# Nanobody contacts on a DUF2642 domain

The target is a DUF2642 domain-containing protein from Paenibacillus albiflavus; the chain used here may be one domain of it. The binder covers a face made mostly of strands, rich in arginine (R26, R34, R43, R47), with two exposed tyrosines (Y39, Y50) and greasy V48 and I51 among them. Acidic D37 and D46 sit in loops, and D55 lies in a helix.

Target sequence: MLKRHVTLQQAAVDGKKLHIICKDRRTVIGVAERYEDGYVKIRHNDRVTYILFTDIDKIYNIKQKPY

The binder is a nanobody, a single antibody domain that reaches its target mainly through three loops: CDR1, CDR2 and CDR3. Residues are numbered straight along each chain, not by an antibody scheme.

Starting binder: QVQLVESGGGSVQAGGSLRLSCAASGNISSIYILGWFRQAPGKEREGVAALLTRPRDTYYADSVKGRFTVSLDNAKNTVYLQMNSLKPEDTALYYCAAITRPGTFDLGNPNDYSYWGQGTQVTVSA

Structure prediction before any mutation:
Amino acid sequence: MLKRHVTLQQAAVDGKKLHIICKDRRTVIGVAERYEDGYVKIRHNDRVTYILFTDIDKIYNIKQKPY
Amino acid sequence: QVQLVESGGGSVQAGGSLRLSCAASGNISSIYILGWFRQAPGKEREGVAALLTRPRDTYYADSVKGRFTVSLDNAKNTVYLQMNSLKPEDTALYYCAAITRPGTFDLGNPNDYSYWGQGTQVTVSA
Repeated sequence: MLKRHVTLQQAAVDGKKLHIICKDRRTVIGVAERYEDGYVKIRHNDRVTYILFTDIDKIYNIKQKPY
Repeated sequence: QVQLVESGGGSVQAGGSLRLSCAASGNISSIYILGWFRQAPGKEREGVAALLTRPRDTYYADSVKGRFTVSLDNAKNTVYLQMNSLKPEDTALYYCAAITRPGTFDLGNPNDYSYWGQGTQVTVSA
């Protein structure tokens, strides 16, 4: 729990691309933009999903190649 | 239970501006997100903009970024959509919608929204 909060906070600061699997099996893949008030903001193209921390089952980092 | 009433639609020439209003009533303290959607004839309903209360934030579709602004008047429980530099492609029926459940929110997905207004028509002529 504490370790995951720090991981999400740093991912939002660094703009990391995450693969998040929610407890209800919803899958969100995108760039972390913000982590605040128990929500991580994930941008995937022109869509935005706010994921509630307590809904998260698994988090994976995704390697991105620069253009 | 939340009621949403849109107003402010109309006809305008390309390059013009309109301001839409969404007045909320009922159990308004339960609202997590107020969103604006639009639907053109023969197209699916698409997310345009949203205002989030927790965390406090705003969202815009790429097609309207820099042209549209969402804002809230807490005293009137009314959310506004200021639409500037309007294009014929913005012609649609515009809906206000609300999410009143806790949880994960996809801001552009109409299925995540529990309450909807009747819609207000925006027509932009060339």

Nobody has measured binding here; every structure and every effect below comes from a model's prediction. Each step makes one swap in the running best, the strongest predicted design so far, and a swap is kept only if it is predicted to do better.

## Along CDR3, from R101 to G108

Problem: In step 1, the swap is R101Q. R101 of the binder sits early in CDR3, with its positive charge close to the target's R26, also positive. Comment on whether R101Q favours or disfavours binding to the target.

Solution: It does neither, by prediction, and the running best stays as it is. Q101 finds no lasting partner on the target. The swap removes a like-charge clash but adds no new contact, which may be why little changes.

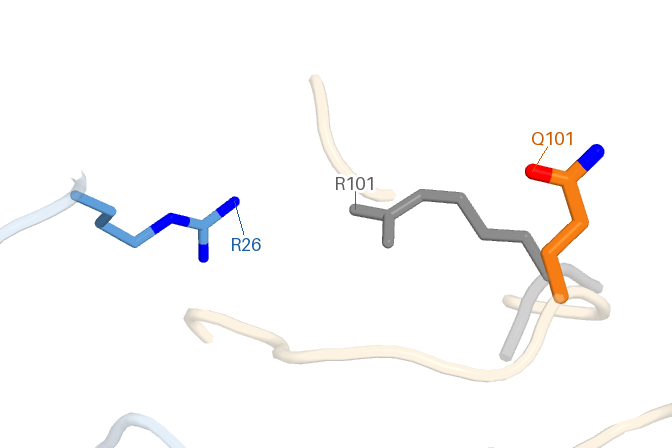
Close-up of R101Q near the target's R26, with the old side chain in gray, the new one in orange and the target in blue. Only one of the repeated predictions is pictured each time, with dashes for its possible hydrogen bonds; the text follows the consensus of the predictions, so the two can differ.

Problem: Step 2 swaps T104, in mid-CDR3, for lysine: T104K. T104 lies against the target's R26 and I51. Its backbone hydrogen-bonds to R26 and D55, and its side chain to D55 and the backbone of L52. Would you expect T104K to loosen this binder's hold on the target?

Solution: Yes, the hold is predicted to loosen, and T104 stays. The model cannot place this variant reliably, so K104's contacts can't be read. Lysine is much longer than threonine, and probably doesn't fit the small space that threonine fills.

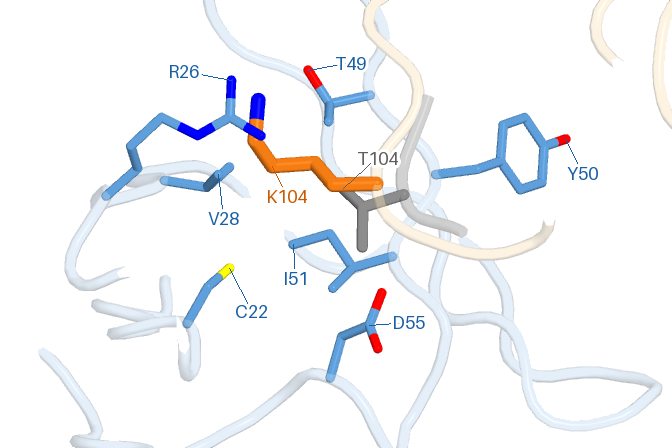
Close-up of T104K, with C22, R26, V28, T49, Y50, I51 and D55 of the target.

Problem: Step 3 is G108L, further along CDR3. G108 has no side chain and only grazes the target's R47. How would G108L change the interaction with the target?

Solution: It would weaken it greatly, according to the model, so the glycine is kept. Again the predicted placement is too uncertain to give contacts. A likely reason is bulk: leucine puts a sizeable side chain where there was none.

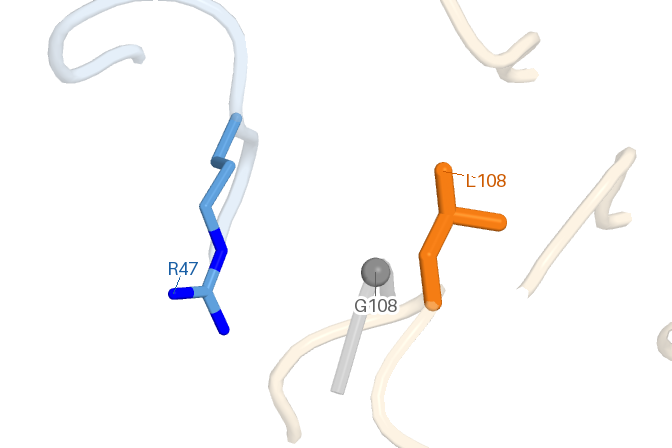
Close-up of G108L beside the target's R47.

Problem: Step 4 is F105L. F105 of the binder lies against the target's Y39, while its backbone pairs with the backbone of Y50. Would you be so kind as to tell me whether the F105L variant binds the target more tightly or more loosely than the running best does?

Solution: More loosely, unfortunately, as far as the model can tell, and F105 remains. Leucine is still greasy but has no aromatic ring. With no dependable placement for L105, the contacts don't show why the swap fails.

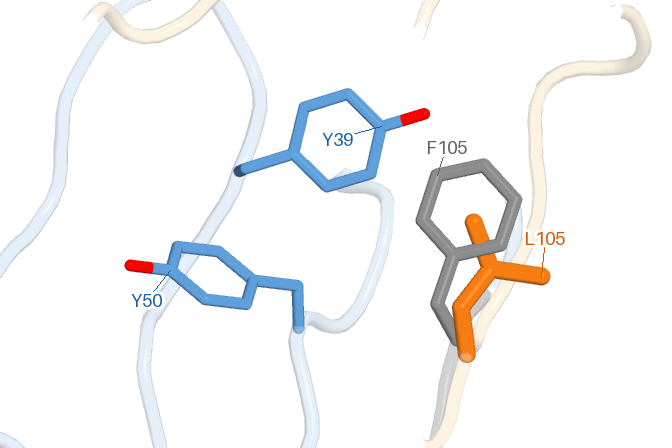
Close-up of F105L, with Y39 and Y50 of the target.

## The CDR2 turn, at L52 and P55

Problem: Step 5 moves to CDR2 with L52I. L52 rests against the target's Y50. Can you tell me whether L52I improves or worsens binding to the target?

Solution: Neither; it looks neutral in the prediction, and the running best keeps L52. I52 rests against Y50 just as the leucine did. The two side chains are equally greasy and the same size, which probably explains the match.

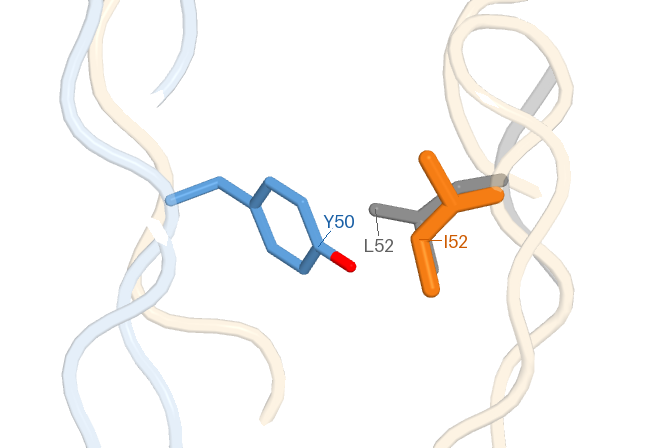
Close-up of L52I against the target's Y50.

Problem: Step 6 is P55E. P55, also in CDR2, touches three target residues: D37, Y39 and Y50. Sort P55E into one of three bins: stronger binder, weaker binder, or no change.

Solution: Weaker binder, and by a wide margin in the prediction, so P55 stays. The model settles on no clear position for E55. The swap brings a negative charge to a spot beside the target's D37, and repulsion between the two is a likely cause.

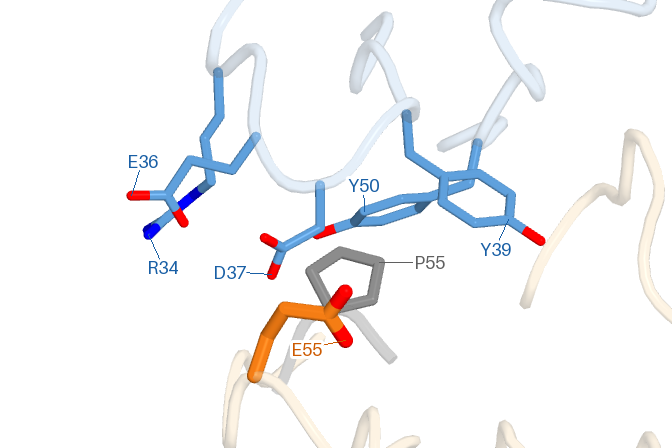
Close-up of P55E, with R34, E36, D37, Y39 and Y50 of the target.

## CDR3 beside the target's R47 and V48

Problem: Step 7 is D106E. D106 of the binder forms a salt bridge with the target's R47. Comment on whether D106E favours or disfavours binding to the target.

Solution: It favours binding, the model predicts, and E106 is carried forward in the new running best. The salt bridge with R47 is still there. Glutamate carries the same charge on a longer side chain, and the extra length may suit R47 better.

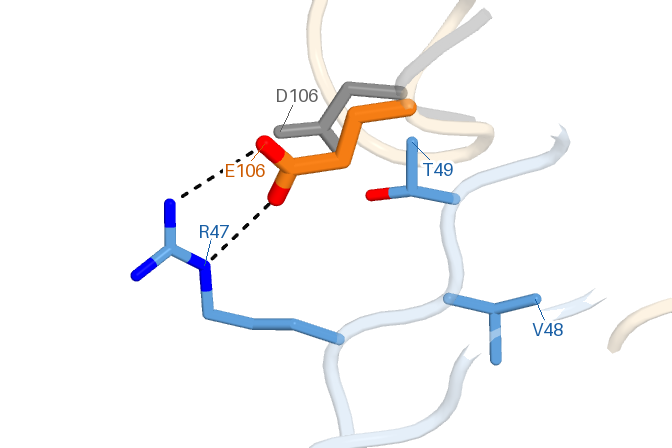
Close-up of D106E, with R47, V48 and T49 of the target.

Problem: Step 8 tests the same position with E106I, which trades the charged partner of R47 for a greasy side chain. Would you expect E106I to loosen this binder's hold on the target?

Solution: Yes, it loosens it severely in the prediction, and E106 stays. I106 still touches R47, but the salt bridge is gone. Elsewhere, T104 loses its backbone hydrogen bond to R26, and D112 its salt bridge with R26. Isoleucine has no charge to offer an arginine, which is probably the main cost.

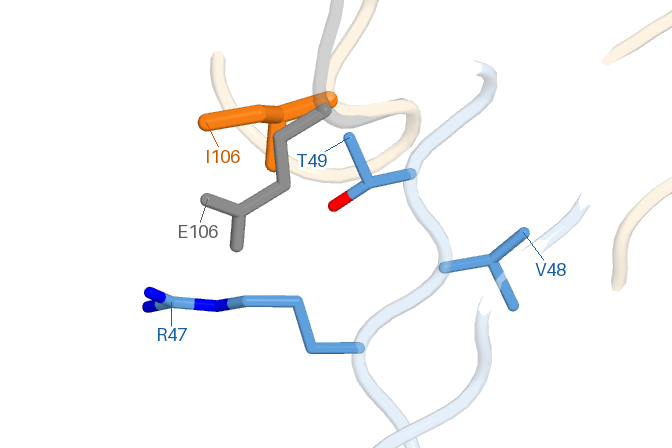
Close-up of E106I, with R47, V48 and T49 of the target.

Problem: Step 9 is L107K, one residue along. L107 sits against the target's V48 and Y50, and its backbone pairs with that of V48. How would L107K change the interaction with the target?

Solution: It would weaken it badly, by prediction, and the leucine is kept. K107 keeps the backbone pairing and its contact with V48, but no longer touches Y50. The binder's Y59 also loses its contact with V48. The new positive charge lies close to the target's R43, and that repulsion likely hurts.

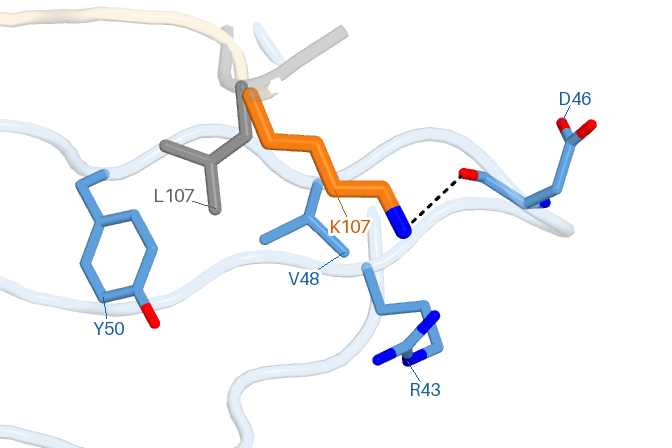
Close-up of L107K, with R43, D46, V48 and Y50 of the target.

## CDR2 and CDR3 side by side

Problem: Step 10 is R54I, in CDR2. R54 comes near the target's D37 and Y39 but has little real contact with either. Would you be so kind as to tell me whether the R54I variant binds the target more tightly or more loosely than the running best does?

Solution: More tightly than the running best, the model predicts, so I54 joins E106 in the design carried forward. I54 now sits against D37, and E106 gains contact along R47 besides its salt bridge. Perhaps a compact side chain settles here more easily than a long arginine.

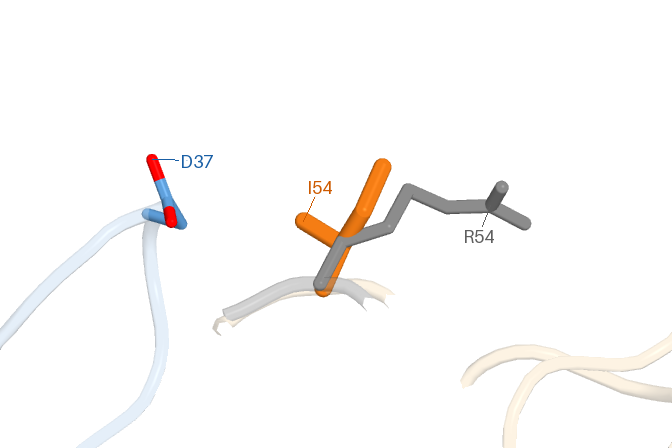
Close-up of R54I beside the target's D37.

Problem: Step 11 is E106D, which puts the original aspartate back now that I54 is in place. E106 both touches R47 and forms a salt bridge with it. Can you tell me whether E106D improves or worsens binding to the target?

Solution: It worsens it, in the model's view, and E106 stays. D106 keeps the salt bridge but loses the added contact with R47, while P55 loses its contact with the target's R34. The shorter side chain probably covers less of the arginine.

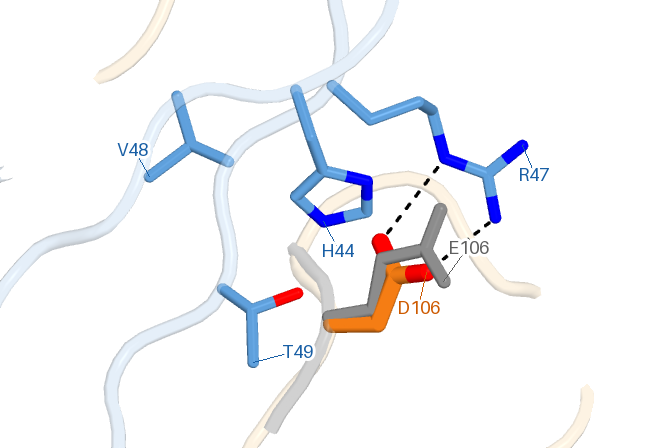
Close-up of E106D, with H44, R47, V48 and T49 of the target.

Problem: Step 12 is L52A. L52 still rests against the target's Y50. Sort L52A into one of three bins: stronger binder, weaker binder, or no change.

Solution: Weaker binder, by prediction, and L52 is retained. A52 makes no lasting contact, and P55 no longer touches R34 or D37. Alanine is probably too small to reach Y50.

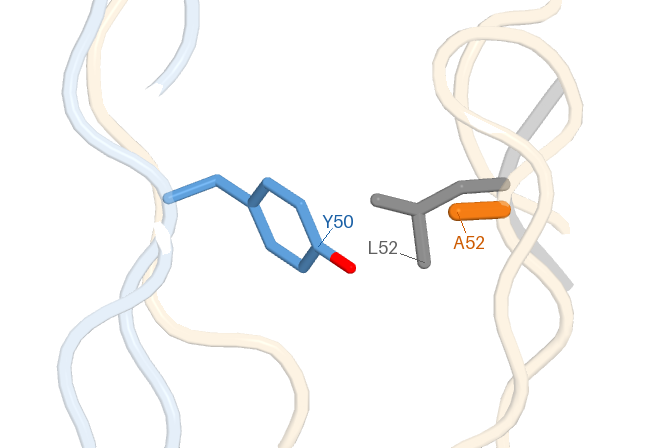
Close-up of L52A near the target's Y50.

Problem: Step 13 is R56G. R56, in CDR2, holds the target's R34 through a hydrogen bond from its backbone, not its side chain. Comment on whether R56G favours or disfavours binding to the target.

Solution: It strongly disfavours binding in the prediction, so R56 stays. The bond to R34 disappears, I54 comes away from D37, and P55 loses both D37 and Y39. Glycine could in principle make the same backbone bond, but it is very flexible, and the loop may no longer hold its shape.

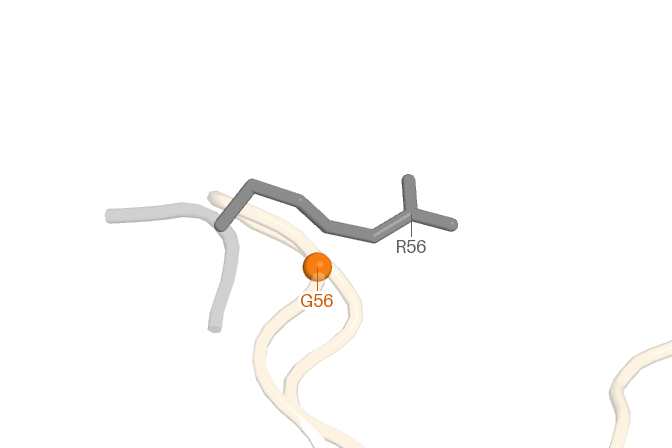
Close-up of R56G, where no target residue is close enough to be drawn.

## CDR3 around the target's R26

Problem: Step 14 is T104Q. T104 has the same contacts as in step 2: R26, I51, D55 and the backbone of L52. Glutamine is polar like threonine, but longer. Would you expect T104Q to loosen this binder's hold on the target?

Solution: Yes, and by a large amount, the model predicts, so T104 remains. No trustworthy placement emerges for Q104. Glutamine has no charge, so charge can't be the problem here; its extra length is the likelier one.

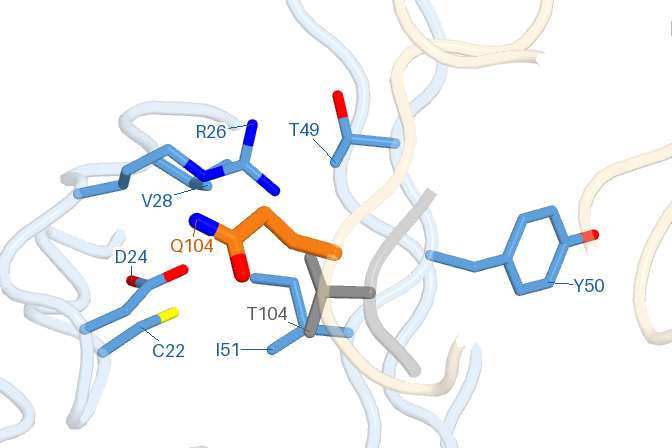
Close-up of T104Q, with C22, D24, R26, V28, T49, Y50 and I51 of the target.

Problem: Step 15 takes the same threonine to a large aromatic residue: T104W. How would T104W change the interaction with the target?

Solution: It would weaken it, by prediction, and the running best is unchanged. W104 touches a different set of target residues: V28, I42, R43, H44, R47, V48 and T49. Meanwhile P55 loses R34, Y59 loses its hydrogen bond to the backbone of D46, and K65 is no longer close to R43. Tryptophan is probably too big for threonine's place, and its many new contacts don't make up for the loss.

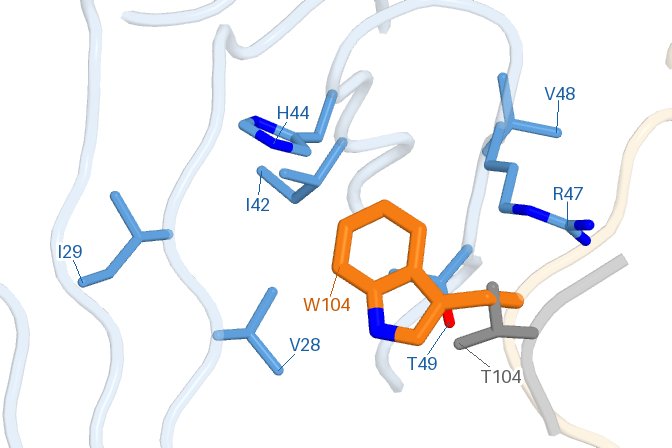
Close-up of T104W, with the old binder laid onto the new pose and V28, I29, I42, H44, R47, V48 and T49 of the target.

Problem: Step 16 is D112I, late in CDR3. D112 forms a salt bridge with the target's R26. Would you be so kind as to tell me whether the D112I variant binds the target more tightly or more loosely than the running best does?

Solution: Far more loosely, unfortunately, in the prediction, and D112 is kept. I112 has no steady contact with the target. T104 also loses its backbone hydrogen bond to R26, and P55 its contact with R34. The lost negative charge opposite R26 is the likely cause.

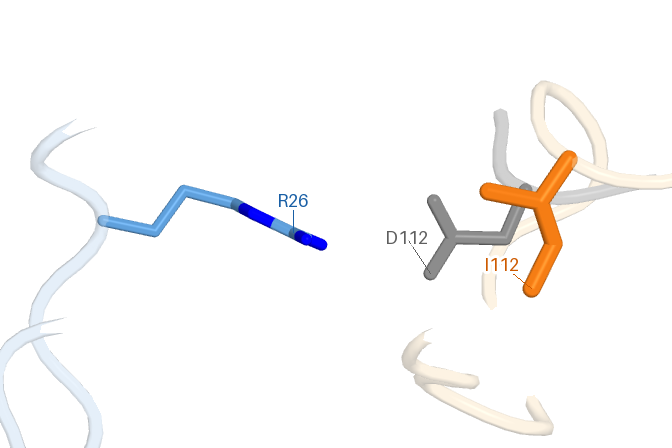
Close-up of D112I near the target's R26.

## Around the target's D37 and Y39

Problem: Step 17 is I54Y, in CDR2. I54 sits against the target's D37. Can you tell me whether I54Y improves or worsens binding to the target?

Solution: It worsens it, the model predicts, and I54 stays. Y54 still touches D37 and even adds a hydrogen bond to it, yet P55 loses its contact with R34. The larger side chain may crowd its surroundings, at a cost that one new bond doesn't cover.

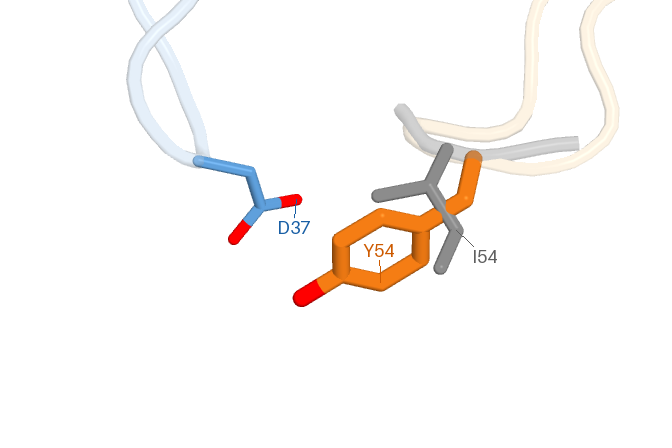
Close-up of I54Y with the target's D37.

Problem: Step 18 returns to F105, this time with F105V. F105 lies against the target's Y39 and pairs through its backbone with Y50. Sort F105V into one of three bins: stronger binder, weaker binder, or no change.

Solution: Stronger binder, by prediction, and V105 goes into the new running best. V105 keeps the backbone pairing with Y50 but gives up Y39. The binder's Y32, in CDR1, now touches Y39 and hydrogen-bonds to it, while E106 keeps only its salt bridge with R47. Valine is smaller than phenylalanine or leucine, and may leave Y32 the room it needs. Leucine was tested before E106 and I54 were in place, so the two swaps aren't a strict comparison.

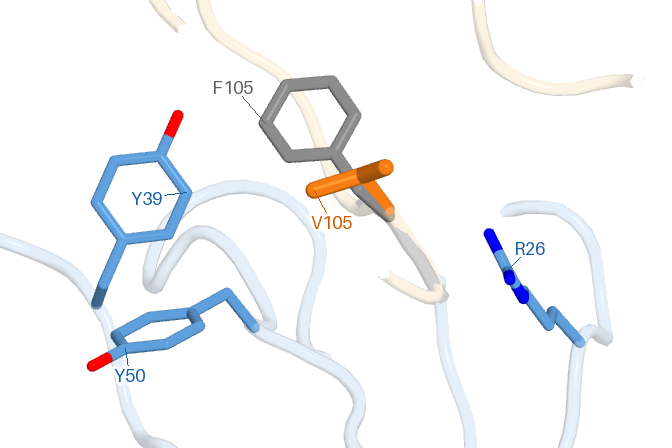
Close-up of F105V, with R26, Y39 and Y50 of the target.

Problem: Step 19 is Y32L, which replaces the tyrosine that touches and hydrogen-bonds to Y39. Comment on whether Y32L favours or disfavours binding to the target.

Solution: It disfavours binding heavily, according to the model, and Y32 stays. The binder shifts on the target. L32 touches Y39 and Y50, I33 reaches Y50, L52 moves from Y50 to V48, and the backbone of I54 bonds to Y50. P55, however, loses both tyrosines. Leucine can't replace the hydrogen bond to Y39, which is probably part of the cost.

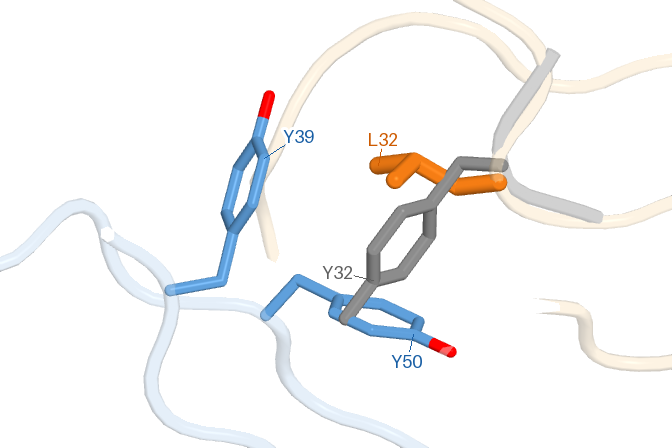
Close-up of Y32L, with the old binder laid onto the new pose and Y39 and Y50 of the target.

## The whole interface

The best design overall is the one from step 18. It carries D106E/R54I/F105V, and is predicted to bind far better than the starting binder.

Final binder: QVQLVESGGGSVQAGGSLRLSCAASGNISSIYILGWFRQAPGKEREGVAALLTIPRDTYYADSVKGRFTVSLDNAKNTVYLQMNSLKPEDTALYYCAAITRPGTVELGNPNDYSYWGQGTQVTVSA

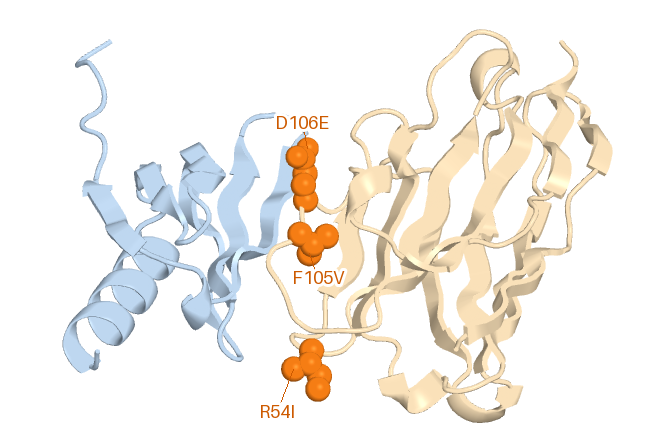
The whole final complex, with the target in pale blue, the binder in pale orange, and the side chains that differ from the start as orange spheres.

What does this target want from a binder? The predictions favor negative charge opposite its arginines: glutamate at 106 for R47, ahead of aspartate and far ahead of isoleucine, and aspartate at 112 for R26. They favor greasy side chains of good size at 52 and 107, to cover Y50 and V48; isoleucine serves as well as leucine at 52, but alanine is too small.

Position 104 wants its small, polar threonine, since lysine, glutamine and tryptophan all do worse. At 54, isoleucine is preferred to both arginine and tyrosine. Valine does best at 105, with tyrosine at 32 to hold Y39, though why leucine fails at 105 stays open.

The predictions advise against a negative charge at 55, beside D37, and a positive one at 107, near R43. They also speak against glycine at 56 and bulk at 108. Position 101 matters less: losing its arginine changes little.